Interviewer: The target is small ribosomal subunit protein uS17 from Cnidaria: MSIKESKMAQFLGTVIGTKMDKTAKVLVTRMVLHPVIKKYWNKRKVYFAHDEENECTRGDLVRIKECRPLSKMKSFHVEEIVEKAQKVVDPETGEVKIQDNRE

The starting minibinder is: SLDEEIAELKLMRRLAWEELNRVSPRERRRKTRQIIPYLRDMLEDIEDEYREVDPEPEGTPDGRYRRKLREMIRLMREILREFEEDLANQ

Computed backbone of the complex, before any changes:
């Protein structure tokens, strides 16, 4: 009778890949305190999130939310695209770059 | 950026060794035991990311990013080995 499904597991992350159909690869970075130095450090983890309409593009800032497991026990879906990436031209190389996560 | 993260990793390597060299031998052993699983977890996550970023030709944004991840992985493996060897020799 207890509540076990947590739709409260949510993360903000940056889309780093969308080549799989209806799937966005989302990089989540959080600040974690180093156990010895006592200084915060970025800790990175990649999540696969379901994107039914293929709306995500690389560089988008998205919110992902835990949903029913599809494979490997846990699964997430794209709940919201918080900010769309913009493409910029790299002045040094001339290549089109995606503006990621406001580095 | 990944360049900044690599620089930060090098800084944290230095700071961790400064702390280990400053404390008593008993505290050094205890703190080294705390560092190793922390680094292993970070390394596994970065290795997972490397596998998930699509391989692209060098000179593209994805190729450059993937190359930087590989550099970061190599550095982290070296750092982890240093702490593991230190613990084994205590």
């Amino acid at each position: 009778m207890s509540i076990k499904e947590s739709k409260m597991a949510q993360f903000l992350g940056t889309v780093i890949g969308t080549k799989m159909d209806k799937t966005a690869k989302v990089l989540v970075t959080r600040m974690v305190l180093h156990p010895v130095i006592k200084k915060y450090w970025n800790k990175r983890k990649v999540y696969f999130a379901h994107d039914e309409e293929n709306e995500c593009t690389r560089g988008d800032l998205v919110r992902i939310k835990e949903c029913r497991p599809l494979s490997k026990m846990k699964s997430f879906h794209v709940e919201e695209i918080v900010e769309k990436a913009q493409k910029v031209v790299d002045p040094e190389t001339g290549e089109v770059k995606i503006q990621d996560n406001r580095e | 950026s990944l360049d900044e993260e690599i620089a930060e990793l090098k800084l944290m390597r230095r700071l961790a060794w400064e702390e280990l060299n400053r404390v008593s031998p008993r505290e050094r052993r205890r703190k080294t035991r705390q560092i190793i699983p922390y680094l292993r977890d970070m390394l596994e996550d970065i290795e997972d990311e490397y596998r998930e970023v699509d391989p692209e030709p060098e000179g593209t944004p994805d190729g450059r990013y993937r190359r930087k991840l590989r550099e970061m992985i190599r550095l982290m493996r070296e750092i982890l080995r240093e702490f593991e060897e230190d613990l084994a020799n205590q």

Designer: All structures and binding outcomes here are computed predictions, not measurements.

Interviewer: Does I35Y with E56R improve binding to the target?

Designer: No, predicted binding is worse, so the starting design stays. The binder's Ile35, in helix 2, rests against target His34 and Val36, while tyrosine keeps only Val36. In the binder's loop, Glu56 forms a salt bridge with target Lys19; arginine loses it and puts a positive charge near target Arg58. Either substitution could be responsible.

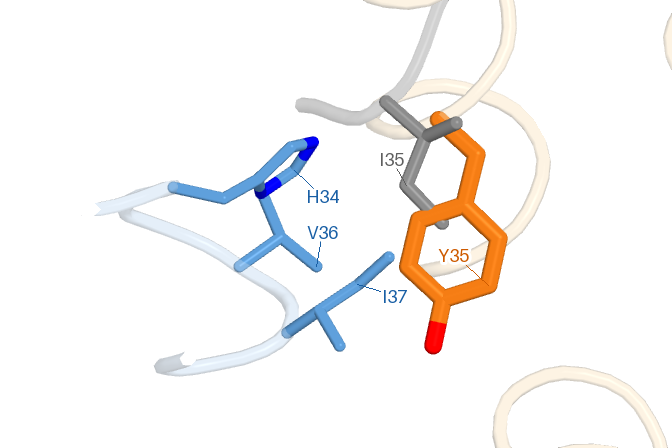
I35Y, with the old side chain gray, the new one orange, and target His34, Val36 and Ile37 blue. Each close-up shows one of several predicted models, with close polar atoms joined by dashes; the text goes by what most predictions agree on, which may be fewer bonds.

Interviewer: What does L15Y do to affinity?

Designer: Nothing meaningful in the prediction, so it is not kept. The binder's Leu15, in helix 1, touches target Ile37. The larger tyrosine also reaches target Trp41, but binder Gln34 loses target Pro35, which may offset the gain.

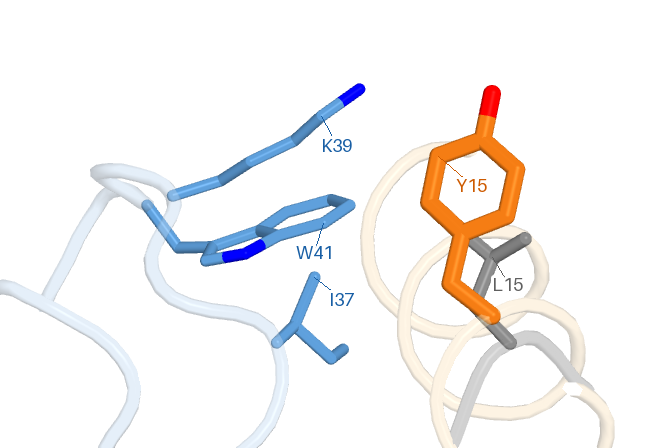
L15Y beside target Ile37, Lys39 and Trp41.

Interviewer: Is the variant with E5Q and E52D worth pursuing?

Designer: Not for binding, which is predicted to be about the same. At binder position 5, glutamine still touches target Arg44 but cannot form glutamate's salt bridge. At 52, the shorter aspartate keeps the backbone hydrogen bond to target Lys25 and the contact with Phe48, but no longer packs against that lysine. A new hydrogen bond from binder Glu8 to target Asn42 may compensate.

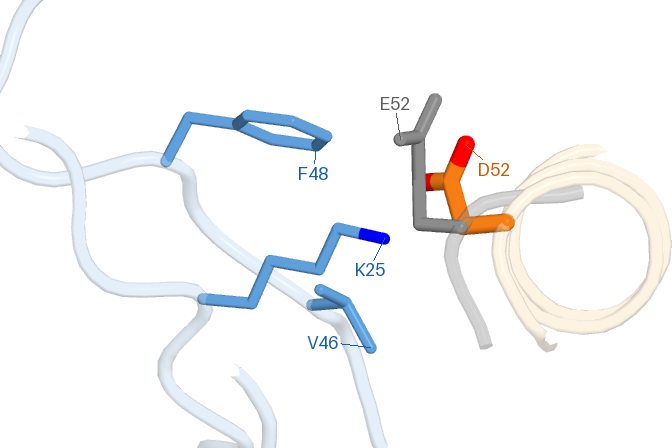
E52D beside target Lys25, Val46 and Phe48.

Interviewer: Is complex formation favored or disfavored by E8D?

Designer: Neither, as modelled. The binder's Glu8, in helix 1, lies against target Trp41, and aspartate hardly reaches it. That suggests the glutamate's packing contributes little.

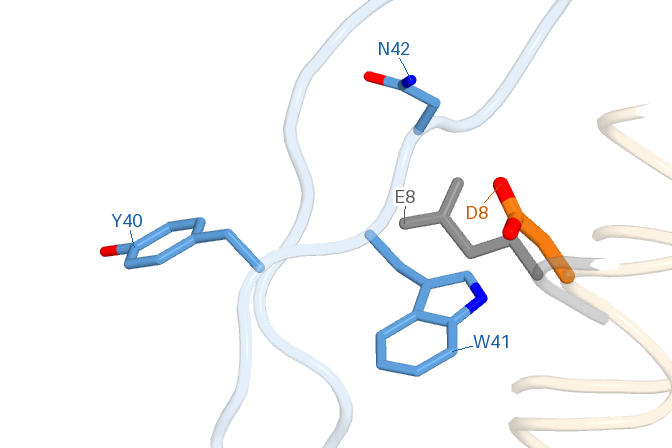
E8D beside target Tyr40, Trp41 and Asn42.

Interviewer: My colleague thinks E49D binds more poorly than the best design so far. Is that true?

Designer: Yes, according to the prediction. The binder's Glu49, in helix 2, pairs with target Arg44 and touches Val46. Aspartate keeps the salt bridge but trades Val46 for target Ile16, and binder Asp62 ends up near another acid, target Asp100. Glutamate's extra length may let it serve the arginine and the valine together.

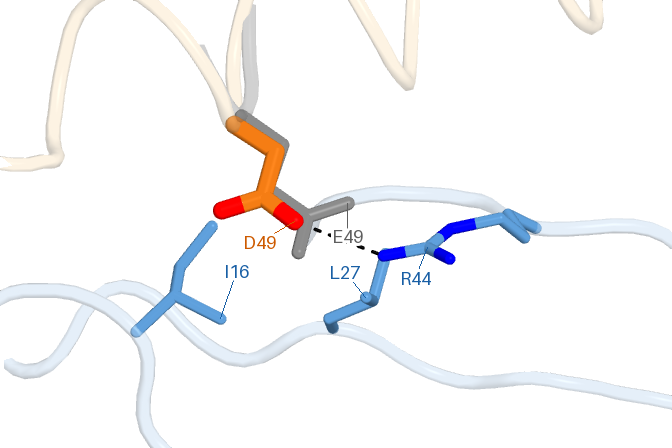
E49D beside target Ile16, Leu27 and Arg44, with the old binder laid onto the new pose.

Interviewer: Does E52Q compromise recognition of the target?

Designer: No, predicted recognition improves, and this becomes the best design so far. The binder's Glu52, in helix 2, has a backbone hydrogen bond to target Lys25 and leans on Lys25 and Phe48. Glutamine also hydrogen bonds to that lysine and extends the packing to target Val46, while binder Glu49 gains target Leu27. An uncharged side chain probably settles more easily on this partly hydrophobic patch.

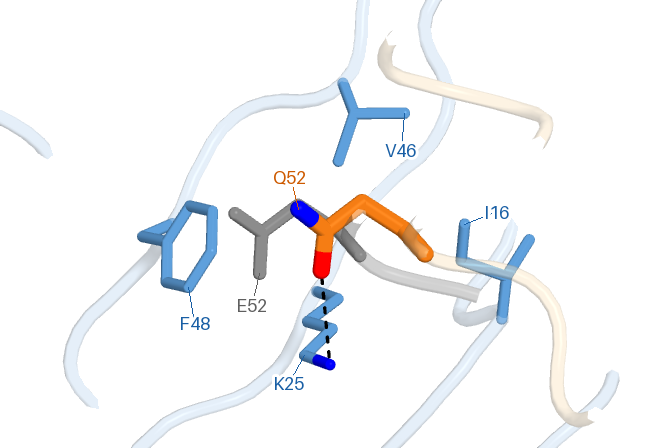
E52Q beside target Ile16, Lys25, Val46 and Phe48.

Interviewer: Do L9Y and D62N improve binding?

Designer: Yes, computed binding improves, and both carry forward. The binder's Leu9 has no lasting target contact, and tyrosine only grazes target Arg44. In helix 3, binder Asp62 forms salt bridges with target Arg58 and Arg102. Asparagine replaces these with a hydrogen bond to Arg58, which now also pairs with binder Glu56. That rearrangement may help, but the trial cannot separate the two substitutions.

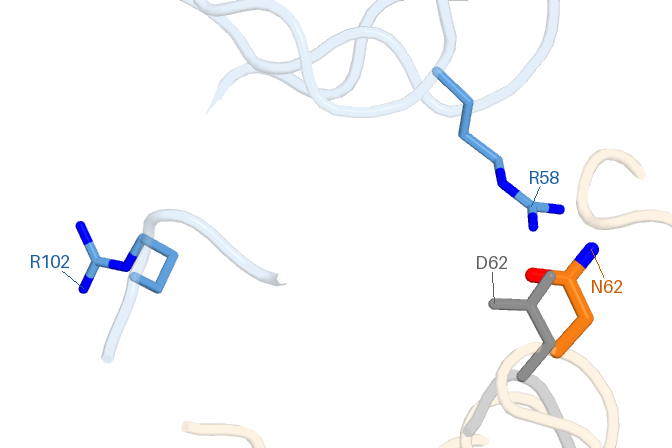
D62N beside target Arg58 and Arg102.

Interviewer: What do L2E and E8S do to affinity?

Designer: They raise predicted affinity, and both join the best design so far. The binder's Leu2 only brushes target Arg44, and glutamate there makes no persistent contact. At binder position 8, serine replaces packing against target Trp41 with hydrogen bonds to it, including through the backbone. A small polar residue may fit better here, though neither substitution is tested alone. Contacts shift elsewhere too: binder Tyr65 gives up its hydrogen bond to target Arg44 and meets Ile16, while binder Met72 settles against that arginine.

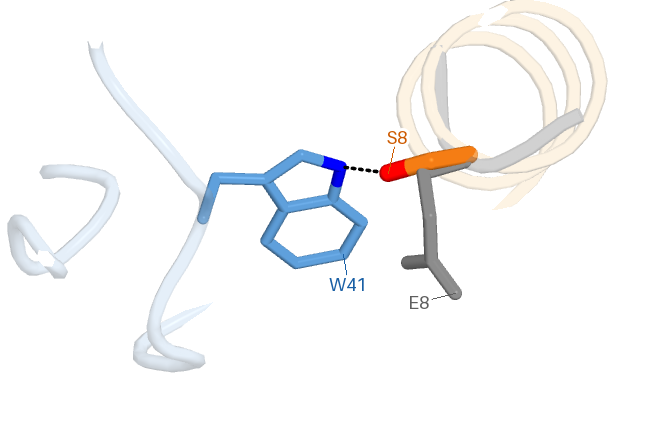
E8S beside target Trp41.

Interviewer: Is the variant with M12F and Y38L worth pursuing?

Designer: No, it is predicted to bind worse. The binder's Met12 touches target His34 and Trp41, whereas phenylalanine touches Ile37, Lys39 and Trp41. Binder Tyr38 covers target His34 and Pro35, whereas leucine meets Pro35 and Trp41. Both positions thus let go of the histidine, which may explain the loss.

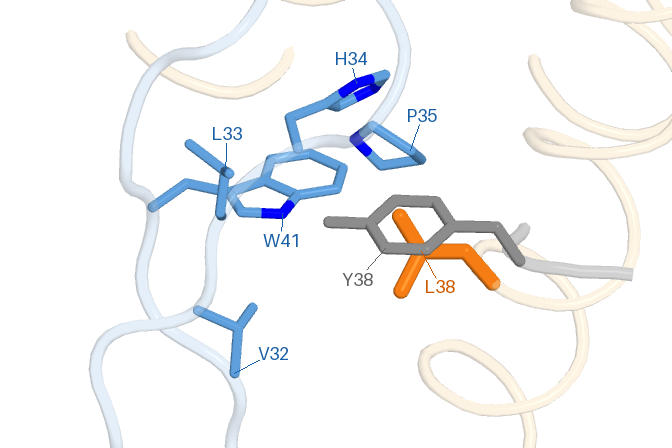
Y38L beside target His34, Pro35 and Trp41.

Interviewer: Is complex formation favored or disfavored by A16L with D48S?

Designer: Disfavored, in the model. The binder's Ala16, in helix 1, sits against target Ile37. Leucine also reaches target Val36, but binder Glu19 and Lys31 lose that valine, so the bulk may disturb the fit around this target loop. Binder Asp48 scarcely meets target Val46 and serine has no steady contact, although removing that charge could also matter.

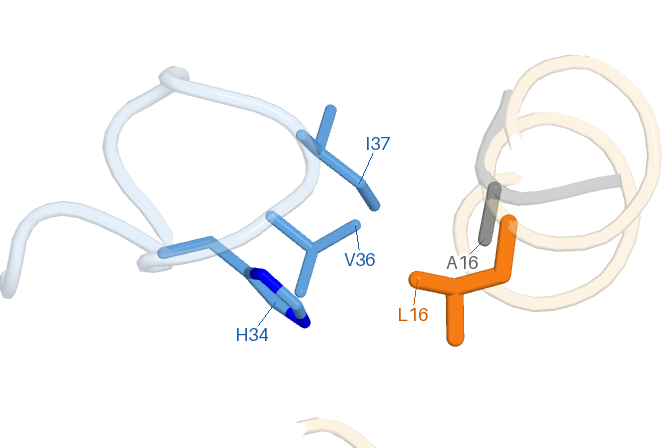
A16L beside target His34, Val36 and Ile37.

Interviewer: Would my colleague be justified in expecting weaker binding from L11P?

Designer: No, predicted binding is comparable, and the leucine stays. The binder's Leu11 rests on target Trp41, which proline hardly touches. Proline usually strains a helix, so a cost in helix 1 would be reasonable. New contacts, including a salt bridge from binder Glu2 to target Arg44, may balance it.

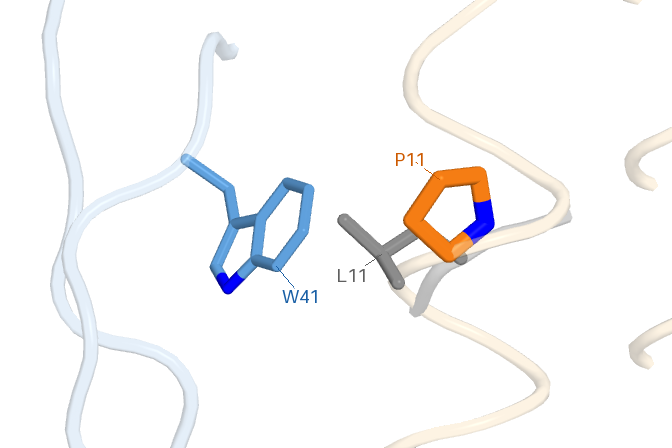
L11P beside target Trp41.

Interviewer: Does Q34M compromise recognition?

Designer: No, modelled recognition is essentially unaffected, and the substitution is not kept. Glutamine and methionine at binder position 34, in helix 2, both lie against target Pro35, so that contact does not seem to need the amide.

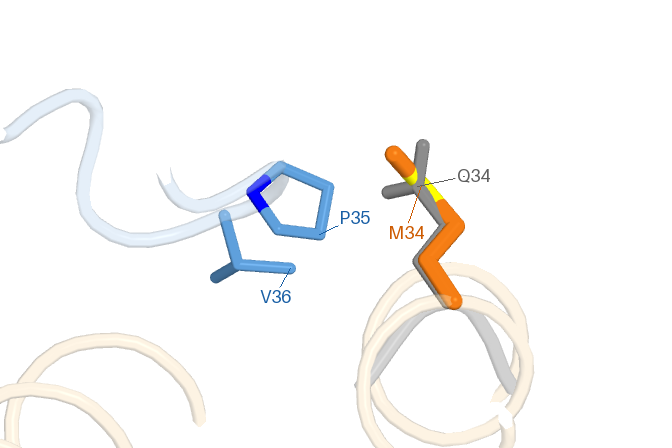
Q34M beside target Pro35 and Val36.

Interviewer: Does E49L with Q52I improve binding?

Designer: No, predicted binding is far worse. At binder position 49, leucine keeps target Leu27 and Val46 but can only touch Arg44, where glutamate forms a salt bridge. At 52, isoleucine touches target Lys25 and Val46 but loses glutamine's hydrogen bonds to Lys25 and its contact with Phe48. The salt bridge from binder Asp45 to target Lys45 also goes. Hydrophobic contact apparently cannot replace these polar links, though each substitution's share is unknown.

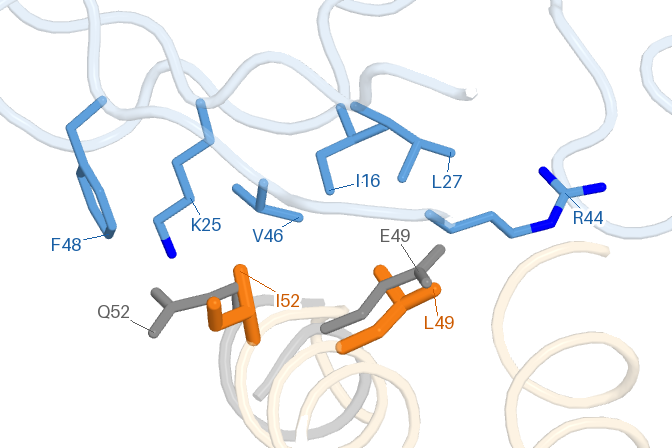
Q52I and E49L beside target Lys25, Leu27, Arg44, Val46 and Phe48.

Interviewer: What do L11E and Q52L do to affinity?

Designer: Computed affinity holds steady, so neither is kept. Glutamate at binder position 11 touches target Trp41, as leucine does. At 52, leucine gives up glutamine's side-chain hydrogen bond but keeps the backbone one to target Lys25, along with Val46 and Phe48. The amide may therefore be dispensable, and leucine may fit better than isoleucine, which branches closer to the backbone.

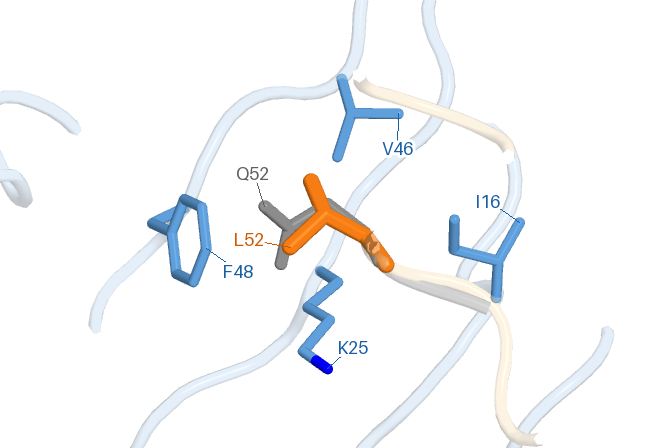
Q52L beside target Ile16, Lys25, Val46 and Phe48.

Interviewer: Is the variant with Y38L and M72E worth pursuing?

Designer: No, it is expected to bind worse. Leucine at binder position 38 keeps tyrosine's contacts with target His34 and Pro35 this time, and glutamate at 72 turns methionine's packing against target Arg44 into a salt bridge. However, binder Ile35 loses target His34, and binder Leu11 loses target Trp41. Both variants containing Y38L fare worse, which suggests the aromatic ring matters, but neither isolates it.

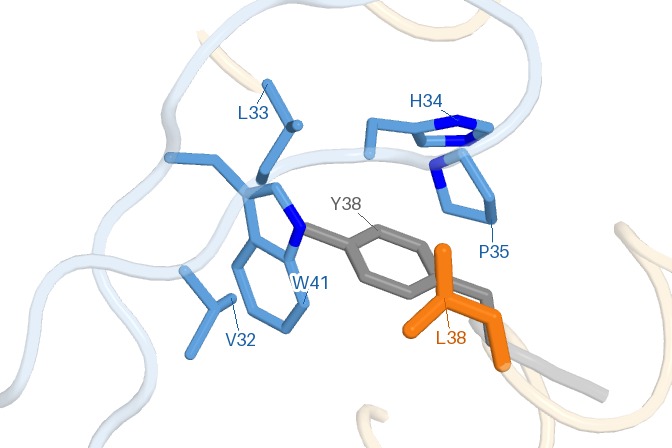
Y38L beside target Val32, Leu33, His34, Pro35 and Trp41.

Interviewer: Is complex formation favored or disfavored by K31L with Q34L?

Designer: Neither, by prediction, so the best design so far stands. Leucine at binder position 31 touches target Val36, as lysine does. At 34, glutamine's contact with target Pro35 gives way to glancing contacts with Pro35 and Val36. These helix 2 positions seem tolerant.

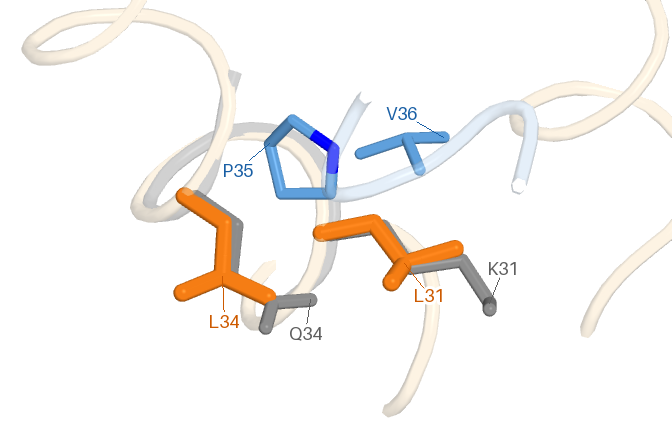
Q34L and K31L beside target Pro35 and Val36.

Interviewer: My colleague expects Q52E to weaken binding. What is your opinion?

Designer: The prediction agrees, so glutamine stays. Glutamate at binder position 52 keeps target Val46 and Phe48 and forms a salt bridge with Lys25, but loses glutamine's backbone and side-chain hydrogen bonds to that lysine. The salt bridge may not repay the cost of partly shielding a charge from water.

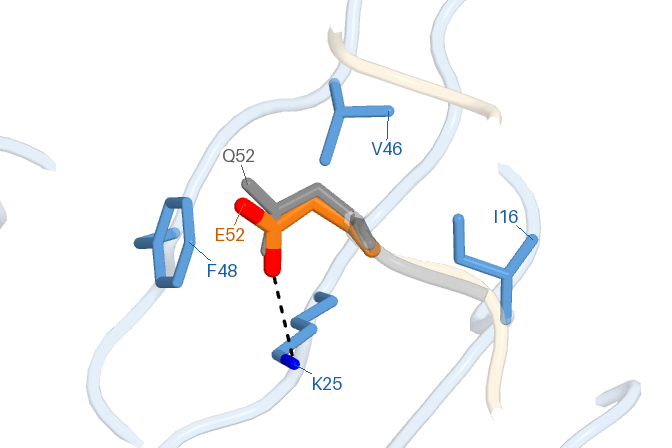
Q52E beside target Ile16, Lys25, Val46 and Phe48.

Interviewer: Do D45W and Y65W compromise recognition?

Designer: Yes, predicted recognition suffers. The binder's Asp45 pairs with target Lys45; tryptophan spreads over Lys43, Arg44 and Lys45 without offering an opposite charge. Binder Tyr65 touches target Ile16, and tryptophan adds Leu27 and Arg102. Binder Glu5 also loses its salt bridge with target Arg44. The added bulk probably fails to make up for the lost charge pairs.

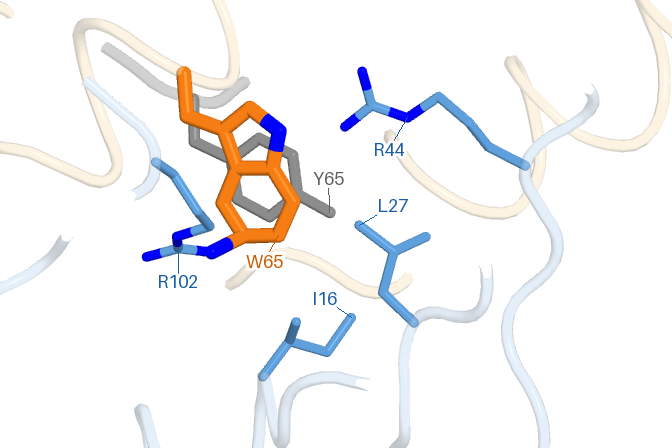
Y65W beside target Ile16, Leu27, Arg44 and Arg102.

Interviewer: Which design is best overall?

Designer: The one carrying L2E, E8S, L9Y, E52Q and D62N. It is predicted to bind far better than the start, with a confidently modelled interface. Its sequence is: SEDEEIASYKLMRRLAWEELNRVSPRERRRKTRQIIPYLRDMLEDIEDEYRQVDPEPEGTPNGRYRRKLREMIRLMREILREFEEDLANQ

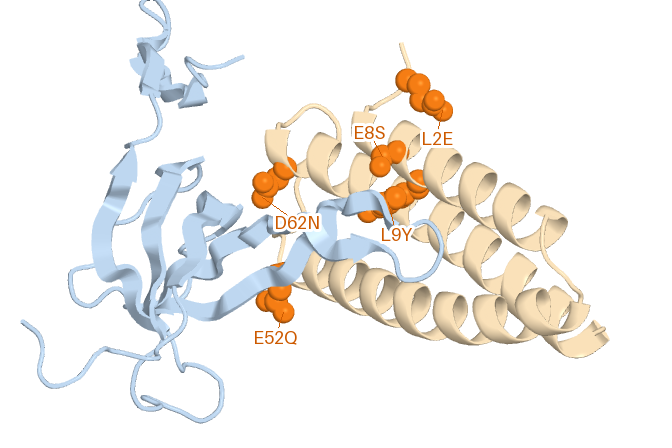
The whole final complex, with the target pale blue, the binder pale orange, and side chains that differ from the start as orange spheres.

Interviewer: What does this target want from a binder?

Designer: The predictions favor acids facing its basic residues. Binder Glu5 and Glu49 pair with target Arg44, binder Asp41 and Asp45 with target Lys43 and Lys45, and binder Asp54 and Glu56 with target Lys19 and Arg58. Position 49 appears to need glutamate's length. Position 52 instead prefers an uncharged residue, glutamine or perhaps leucine, that keeps the backbone hydrogen bond to target Lys25 while covering Val46 and Phe48.

They also favor close packing by binder Met12, Leu15, Ala16, Ile35 and Tyr38 around the target stretch from His34 to Ile37. Binder Ser8 and Asn62 supply hydrogen bonds to target Trp41 and Arg58, though each arrives with another substitution. Binder positions 11, 31 and 34 tolerate change, and 15 accepts tyrosine.

The predictions argue against shortening binder Glu49 or putting an acid at 52. Less certainly, because the evidence comes from paired substitutions, they disfavor extra bulk at 12, 16 or 35, losing the ring at 38, isoleucine at 52, a positive charge at 56, and hydrophobic replacements for the acids at 45 and 49.